The target is a PTS EIIB type-1 domain-containing protein from Neiella.

Target sequence: MNEQDINAMISQLGGKSNINSVMACATNRLRFTLEQDEELDVQALTKLPCVNAVMQPQTKVVHLLLNEDASPWAAKLIAQLDN

Starting nanobody, numbered sequentially along the chain: DVQLVESGGGLVQAGGSLRLSCAASGFTFRNYAEYWGRQAPGKGREWVSGIFSSTGTKAYASSVKGRFTISRDNAKNTLYLQMNNLKPEDTALYYCVKIRLGDGGQFIRRDSISYWGQGTQVTVSS

Structure prediction before any mutation:
Amino acid sequence: MNEQDINAMISQLGGKSNINSVMACATNRLRFTLEQDEELDVQALTKLPCVNAVMQPQTKVVHLLLNEDASPWAAKLIAQLDN
Amino acid sequence: DVQLVESGGGLVQAGGSLRLSCAASGFTFRNYAEYWGRQAPGKGREWVSGIFSSTGTKAYASSVKGRFTISRDNAKNTLYLQMNNLKPEDTALYYCVKIRLGDGGQFIRRDSISYWGQGTQVTVSS
């Protein structure tokens, strides 16, 4: 996990202002809620090197299944989104 | 209400070590994220290391992993950063941040409340 991967993930989710919440909801899963999902590119998200799968269980809710622990990702994301 | 006070900064030669402390008071919630950040002159803020209160999970920036260790003493309500093998590029104002989280450790951007310390200067000479 590096700064480029964090920045790419935020960008593909529509930027900091589009991310309303984030949670490590399982060992390898991040749950996001978004302001808008009309321009969400699921295929681009799946191509991120850290992402194994993308799920959208409902409008404006996106889950990313990672190839590593989600908690360190959540910690970095929270720090960046708090700005 | 909530106060964060950093200490332990100073001047050290490259290869040396420092331990930073962030003493918190007035802090009453159980779900939070906390981290050390730093800001070098003329540069933006950089996240260094963080810890979740709910899981104890620790994370590090790639530039400090293996050299820095974050830890917490719950009895003293104090966050630490042990910095080993310091390099001139580690020179910065180091500050601690605590962020209130919701249920399950959820960060909600619109409802976030964060507390910031004033920082402690670390200067690494070659």

All structures and binding effects here, however plausible, are computed predictions rather than measurements.

Is there any binding penalty from Ala33Pro/Tyr35Asn/Ile108Leu/Arg109Ser in the starting nanobody? Yes, a large one is predicted. Originally, binder Tyr35 rests on target Ala79, and binder Arg109 hydrogen-bonds to target Ser17, Ile19 and Asn20, while Ala33 and Ile108 only graze the target. The variant cannot be placed reliably. Losing the tyrosine or arginine could explain this, but no single swap can be blamed.

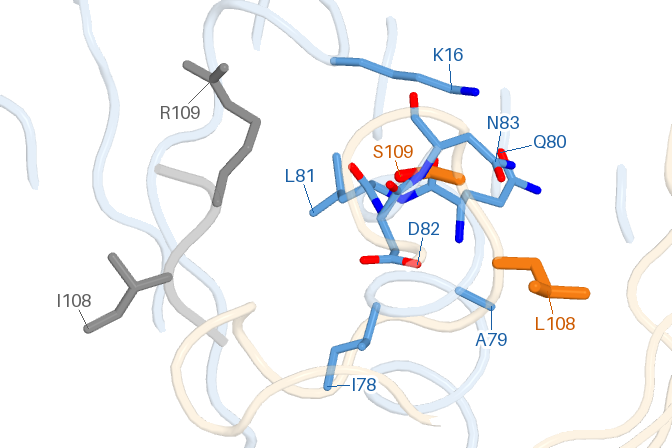
Arg109Ser and Ile108Leu are laid onto the earlier pose, with old side chains gray, new ones orange, and target residues, including Lys16, Ile78 and Asp82, blue. In every panel, a dashed line is a polar contact in that particular model; the text follows the consensus of the predictions, so the two can differ.

What would you expect Phe107Pro to do to binding strength, if anything? Probably weaken it greatly. In the binder's CDR3 loop, Phe107 pairs its backbone with target Val22 and lies against Val22, Ile78, Leu81 and Asp82. With proline, no dependable binding arrangement emerges. Proline lacks both the aromatic ring and a backbone NH, so it may undo packing and pairing together.

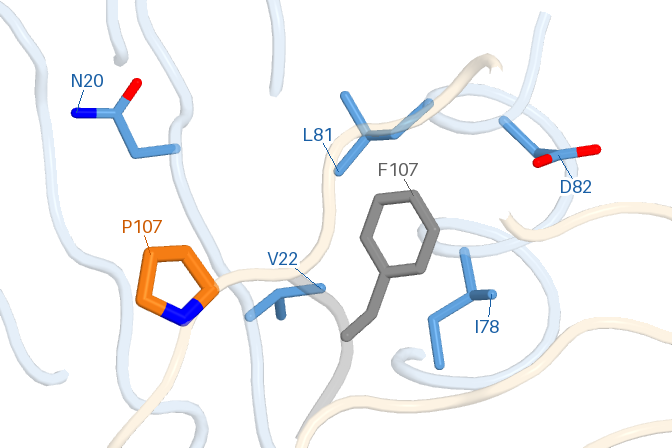
Phe107Pro is laid onto the earlier pose beside target Asn20, Val22, Ile78, Leu81 and Asp82.

What is the expected binding outcome of Thr57Ser relative to the running best? Likely comparable, so the starting design stays. Threonine and serine at this CDR2 position both sit against target Ser71 and Pro72, which suggests that threonine's extra methyl group contributes little.

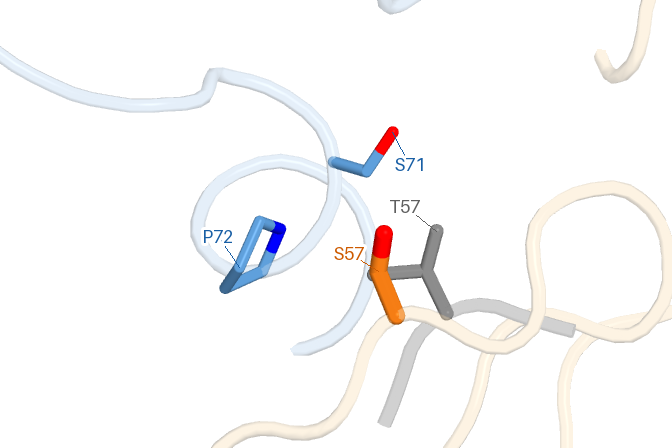
Thr57Ser is shown with target Ser71 and Pro72.

Does Arg109Phe reduce binding to the target? Yes, it is predicted to reduce it sharply. Binder Arg109 hydrogen-bonds to the backbone of target Ser17 and Ile19 and also bonds with Asn20. A phenyl ring offers none of arginine's side-chain donors, a likely reason why the variant finds no convincing position on the target.

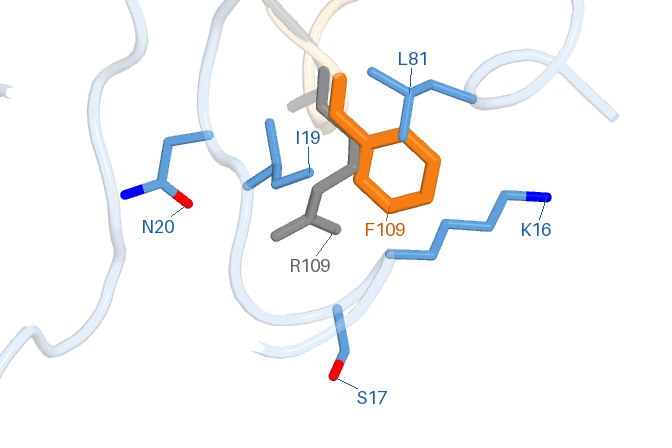
Arg109Phe is shown with target Lys16, Ser17, Ile19, Asn20 and Leu81.

A basic question, but what does Lys58Pro do to affinity for the target? It raises predicted affinity, and this variant becomes the running best. Both residues at this CDR2 position merely brush target Pro72, although binder Ala33 now settles against target Ile78. Proline may stiffen the backbone in a useful shape, but its own contacts do not explain the gain.

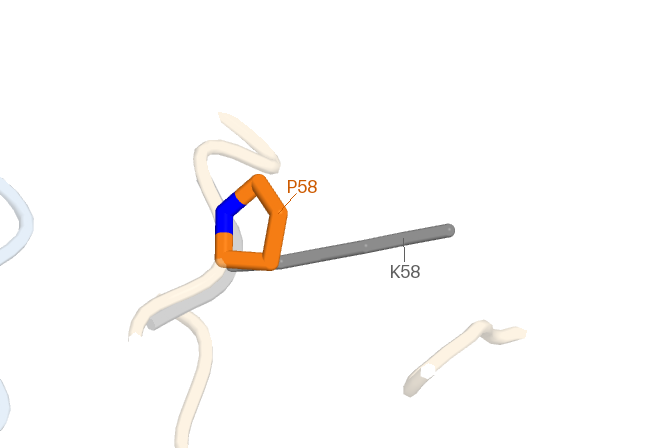
Lys58Pro is shown with no target residue near enough to draw.

Any binding penalty from Gly104Ser/Gly105Arg/Ile108Val/Arg110Thr? Yes, a penalty is predicted. Binder positions 104 and 105 remain marginal near target Met23, while Val108 gains contact with target Ser21 and binder Phe52 reaches Met23. However, Thr110 cannot keep arginine's salt bridge to target Glu35. Binder Arg109 also stops packing against target Ser17 and Asn20, and binder Ser112 loses a hydrogen bond to target Asp82. The losses seem to outweigh the gains, though the swaps cannot be judged separately.

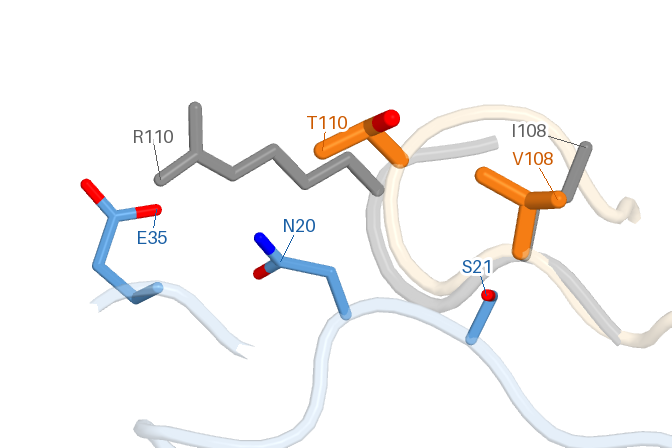
Ile108Val and Arg110Thr are shown with target Asn20, Ser21 and Glu35.

How would you expect Tyr35Gly to change binding strength, if at all? It would probably weaken it severely. Binder Tyr35, in CDR1, covers Ala79 on a target helix. Glycine removes the whole side chain and makes the backbone more flexible, and the modelled complex becomes uncertain. The small target alanine seems to need a partner long enough to reach it.

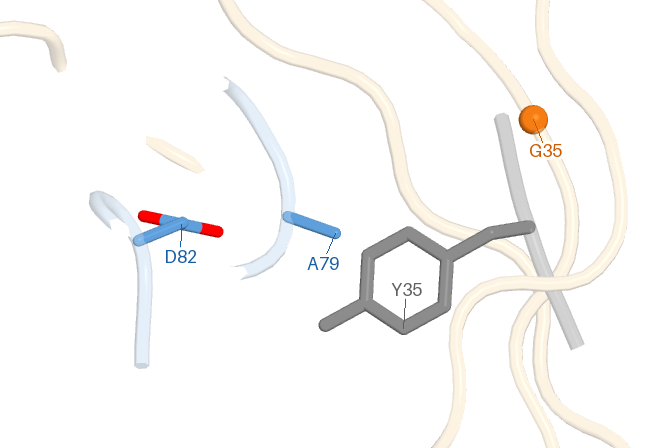
Tyr35Gly is shown with target Ala79 and Asp82.

How is Gly50Trp expected to bind relative to the running best? Likely less well. Binder Gly50, in CDR2, hardly meets target Ala75, whereas tryptophan presses against Pro72, Ala75 and Lys76. Meanwhile, binder Ala33 loses target Ile78, and binder Thr57 loses target Pro72. The bulky ring may gain its contacts by wedging its neighbours away from the helix.

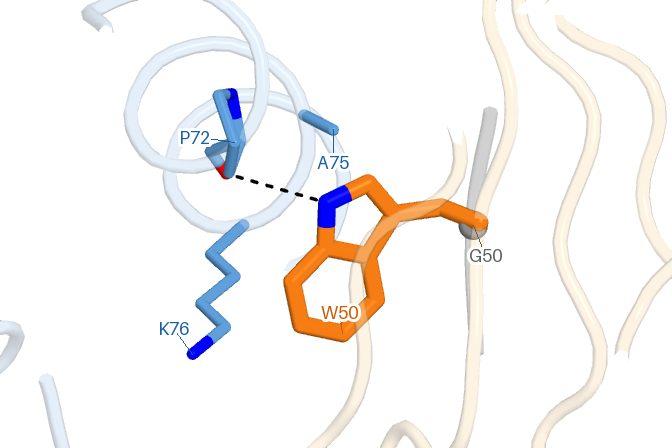
Gly50Trp is shown with target Pro72, Ala75 and Lys76.

Does Gln106His reduce binding to the target? Yes, the predicted reduction is large. Binder Gln106, in CDR3, hydrogen-bonds to Ser21 and lies along Ser21 and Met23 on a target strand. The histidine variant has no trustworthy placement. Histidine can also form hydrogen bonds, but its rigid ring may be unable to reproduce glutamine's geometry.

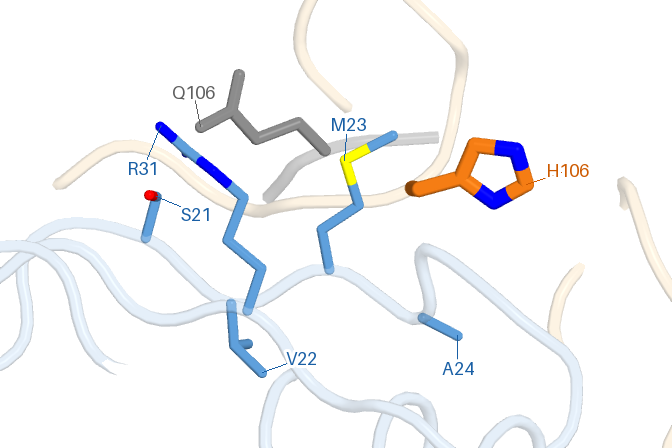
Gln106His is shown with target Ser21, Val22, Met23, Ala24 and Arg31.

Put simply, what does Ala33Leu do to affinity? It raises computed affinity, and the swap joins Pro58 in the running best. Alanine at this CDR1 position reaches only target Ile78, while leucine spans Ala75 and Ile78. Fuller coverage of this nonpolar helix face plausibly explains the gain, even though binder Arg109 gives up packing and a hydrogen bond with target Asn20.

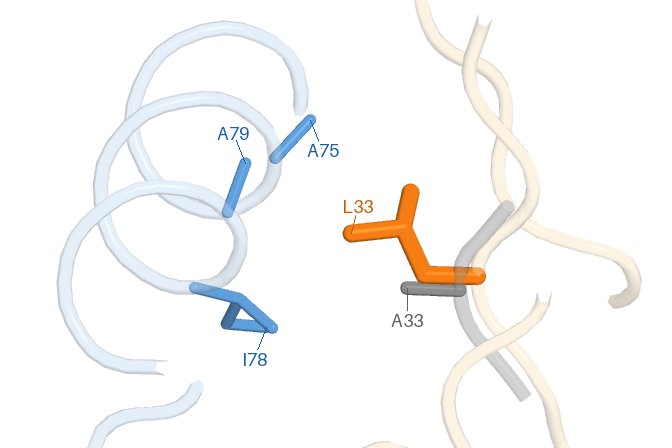
Ala33Leu is shown with target Ala75, Ile78 and Ala79.

Any binding penalty from Ala59Asn/Gln106Glu/Phe107Tyr/Ile108Thr? None; the prediction is a bonus, and all four swaps enter the running best. Binder Glu106 keeps glutamine's contacts and adds a salt bridge to target Arg31. Binder Tyr107 preserves phenylalanine's contacts, Asn59 stays on target Pro72, and Thr108 now leans on target Ser21.

Elsewhere, binder Arg109 regains a hydrogen bond to target Asn20 but loses one to the Lys16 backbone. The links from binder Arg110 to target Glu35 and from binder Ser112 to target Asp82 also go. The new charge pair is an appealing explanation, but this variant does not isolate it.

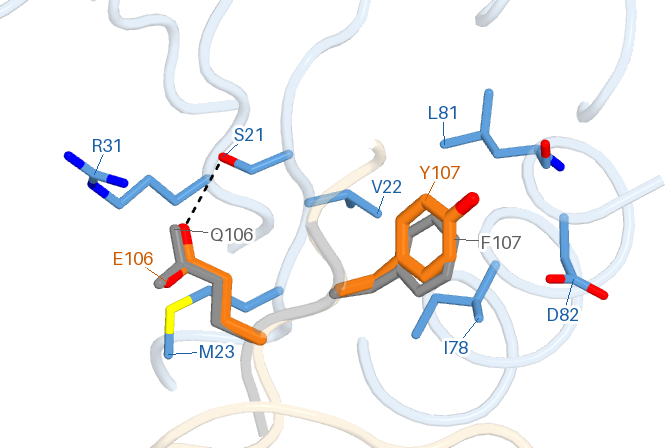
Phe107Tyr and Gln106Glu are shown with target residues including Ser21, Val22, Arg31 and Ile78.

What would you expect Tyr107Arg to do to binding strength? Probably weaken it a great deal. Arginine keeps the backbone bond to target Val22 and the contact with Ile78, and even forms a salt bridge with Asp82. Yet the ring's packing against target Val22, Leu81 and Asp82 disappears, as does the bridge from binder Glu106 to target Arg31. A charge pair appears to be poor compensation in this largely nonpolar spot.

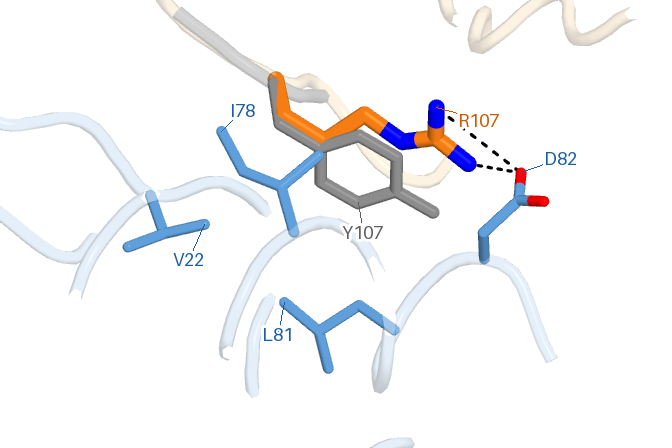
Tyr107Arg is shown with target Val22, Ile78, Leu81 and Asp82.

What binding outcome is expected for Leu33Asn relative to the running best? Likely much impaired. Asparagine still touches target Ile78 but trades packing against Ala75 for a hydrogen bond to its backbone. Binder Trp47, Phe52 and Asn59 also lose contact with target Ala79, Ala74 and Pro72, respectively. Asparagine is close to leucine in size, so its polarity is the likely problem.

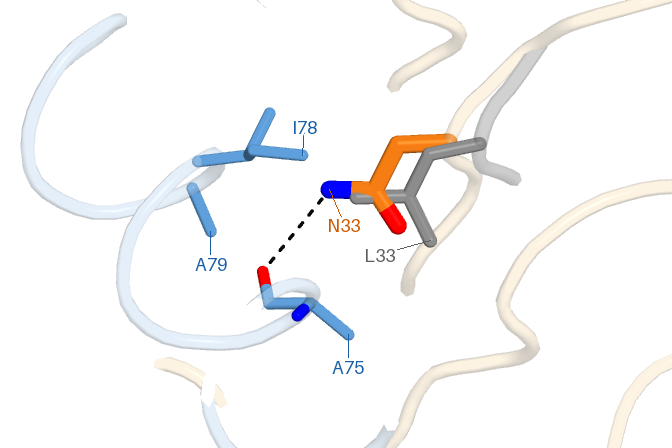
Leu33Asn is shown with target Ala75, Ile78 and Ala79.

Does Ile99Ser reduce binding to the target? Yes, modelled binding falls steeply. Binder Ile99, in CDR3, nestles against target Ile78 and Asp82, whereas serine offers only a hydrogen bond to Asp82. Binder Tyr35 and Tyr107 also gain bonds to that aspartate, and binder Asn59 gains one to target Ser71. Such bonds compete with water and apparently cannot repay the lost hydrophobic packing.

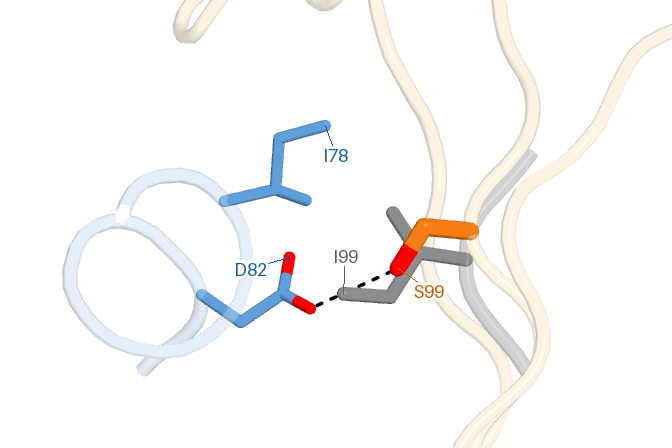
Ile99Ser is shown with target Ile78 and Asp82.

In basic terms, what does Tyr35Lys do to affinity? It reduces predicted affinity. Lysine still reaches target Ala79, although binder Thr108 slips off target Ser21. Its hydrocarbon stem may partly stand in for the ring, which would fit a milder setback than glycine causes here, but a flexible, charged chain seems a poorer cover for the helix.

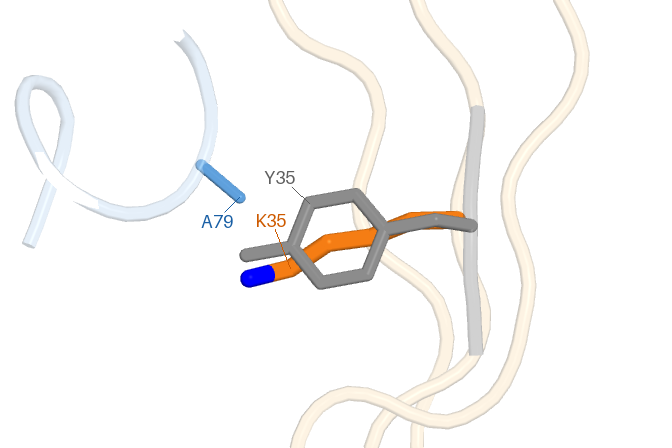
Tyr35Lys is shown with target Ala79.

Any binding penalty from Phe52Leu/Ser54Asn/Thr57Ala/Gly105Leu? None is predicted, and no bonus either, so the running best is unchanged. Binder Phe52 covers target Ala74, Ala75 and Ile78, while leucine covers Ser71 and Ala75. Binder positions 54 and 57 make no lasting contact before or after, and 105 stays peripheral. Binder Leu33 and Arg109 add packing against target Ala79 and Asn20, respectively. The swapped positions look tolerant, though opposing effects could be cancelling.

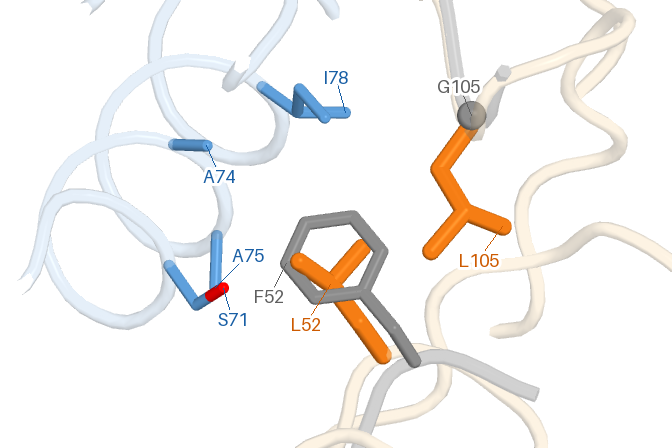
Phe52Leu and Gly105Leu are shown with target Ser71, Ala74, Ala75 and Ile78.

What, if anything, would you expect Arg109Trp to do to binding strength? Probably weaken it. Tryptophan retains the backbone pairing with target Asn20 and rests against that residue, but arginine's other hydrogen bonds, to target Asn20 and the Ser17 backbone, are gone. As with phenylalanine, an aromatic ring seems ill suited to this polar patch.

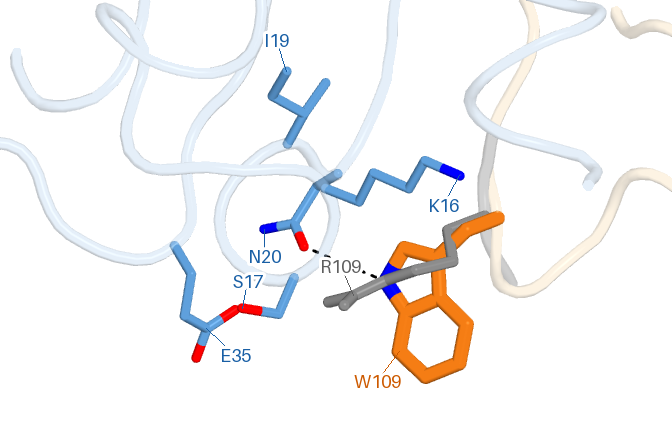
Arg109Trp is shown with target Lys16, Ser17, Ile19, Asn20 and Glu35.

How is Leu101Tyr expected to bind relative to the running best? Likely far less well. Binder Leu101, in CDR3, sits against target Ile78, but tyrosine holds no stable contact with the target, and binder Thr108 loses target Ser21. The longer, flat side chain may not fit where leucine does.

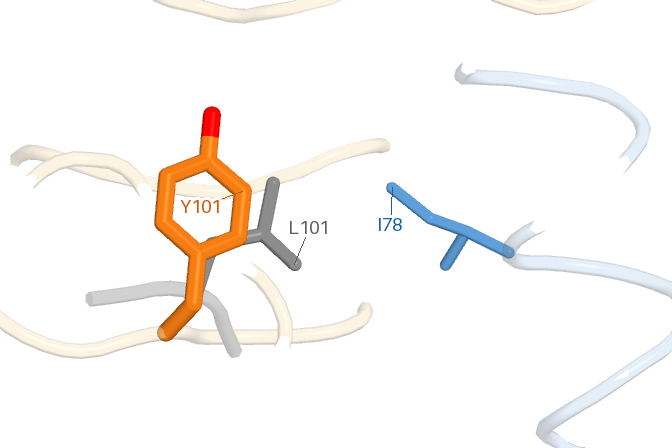
Leu101Tyr is shown with target Ile78.

Does Thr108Ile reduce binding to the target? Yes, by a large predicted margin. Threonine lies against target Ser21, whereas isoleucine bonds through its backbone to target Val22 and contacts Ile78. Binder Glu106 loses its hold on target Ser21 and its salt bridge to Arg31. This suggests that the loop shifts as isoleucine moves toward nonpolar surface. Earlier designs carry Ile108 without that shift, so the effect probably depends on its neighbours.

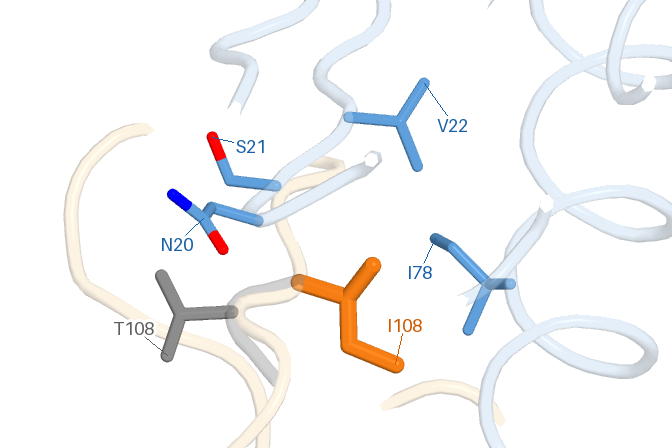
Thr108Ile is shown with target Asn20, Ser21, Val22 and Ile78.

The best design overall carries Ala33Leu/Lys58Pro/Ala59Asn/Gln106Glu/Phe107Tyr/Ile108Thr. It is predicted to bind far better than the starting nanobody, and its interface is modelled with confidence.

Final sequence: DVQLVESGGGLVQAGGSLRLSCAASGFTFRNYLEYWGRQAPGKGREWVSGIFSSTGTPNYASSVKGRFTISRDNAKNTLYLQMNNLKPEDTALYYCVKIRLGDGGEYTRRDSISYWGQGTQVTVSS

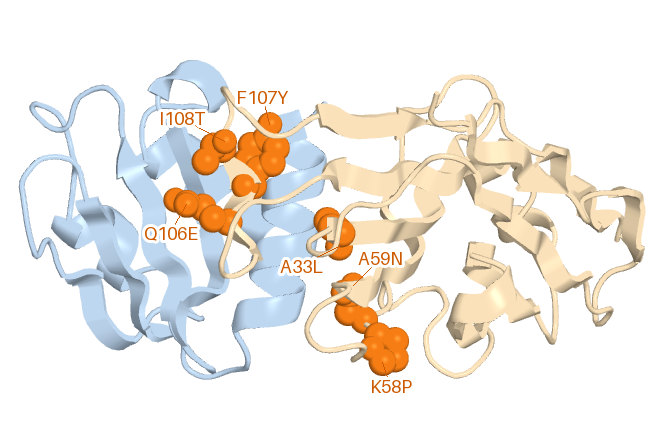
The whole final complex is shown with the target pale blue, the binder pale orange, and side chains that differ from the start as orange spheres.

The predictions favor a binder that covers the target helix around Ala75, Ile78 and Ala79 with well-fitted hydrophobic side chains. On the binder, that means leucine at 33 and 101, isoleucine at 99 and tyrosine at 35, alongside Trp47 and Phe52. Proline at 58 appears to help indirectly.

Along the target strand, they favor backbone pairing from binder 107 to target Val22 and from binder 109 to target Asn20. Position 107 suits an aromatic ring, and 109 suits arginine's hydrogen-bond donors. Binder Glu106 reaches target Ser21 and Arg31, and in that setting a small, polar threonine is preferred at 108.

The predictions argue against polar or charged replacements at binder 33 and 99, glycine or lysine at 35, bulky rings at 50 and 101, histidine at 106, proline or arginine at 107, and aromatics at 109. They especially disfavor giving up nonpolar packing around target Ile78 in exchange for a new hydrogen bond or salt bridge.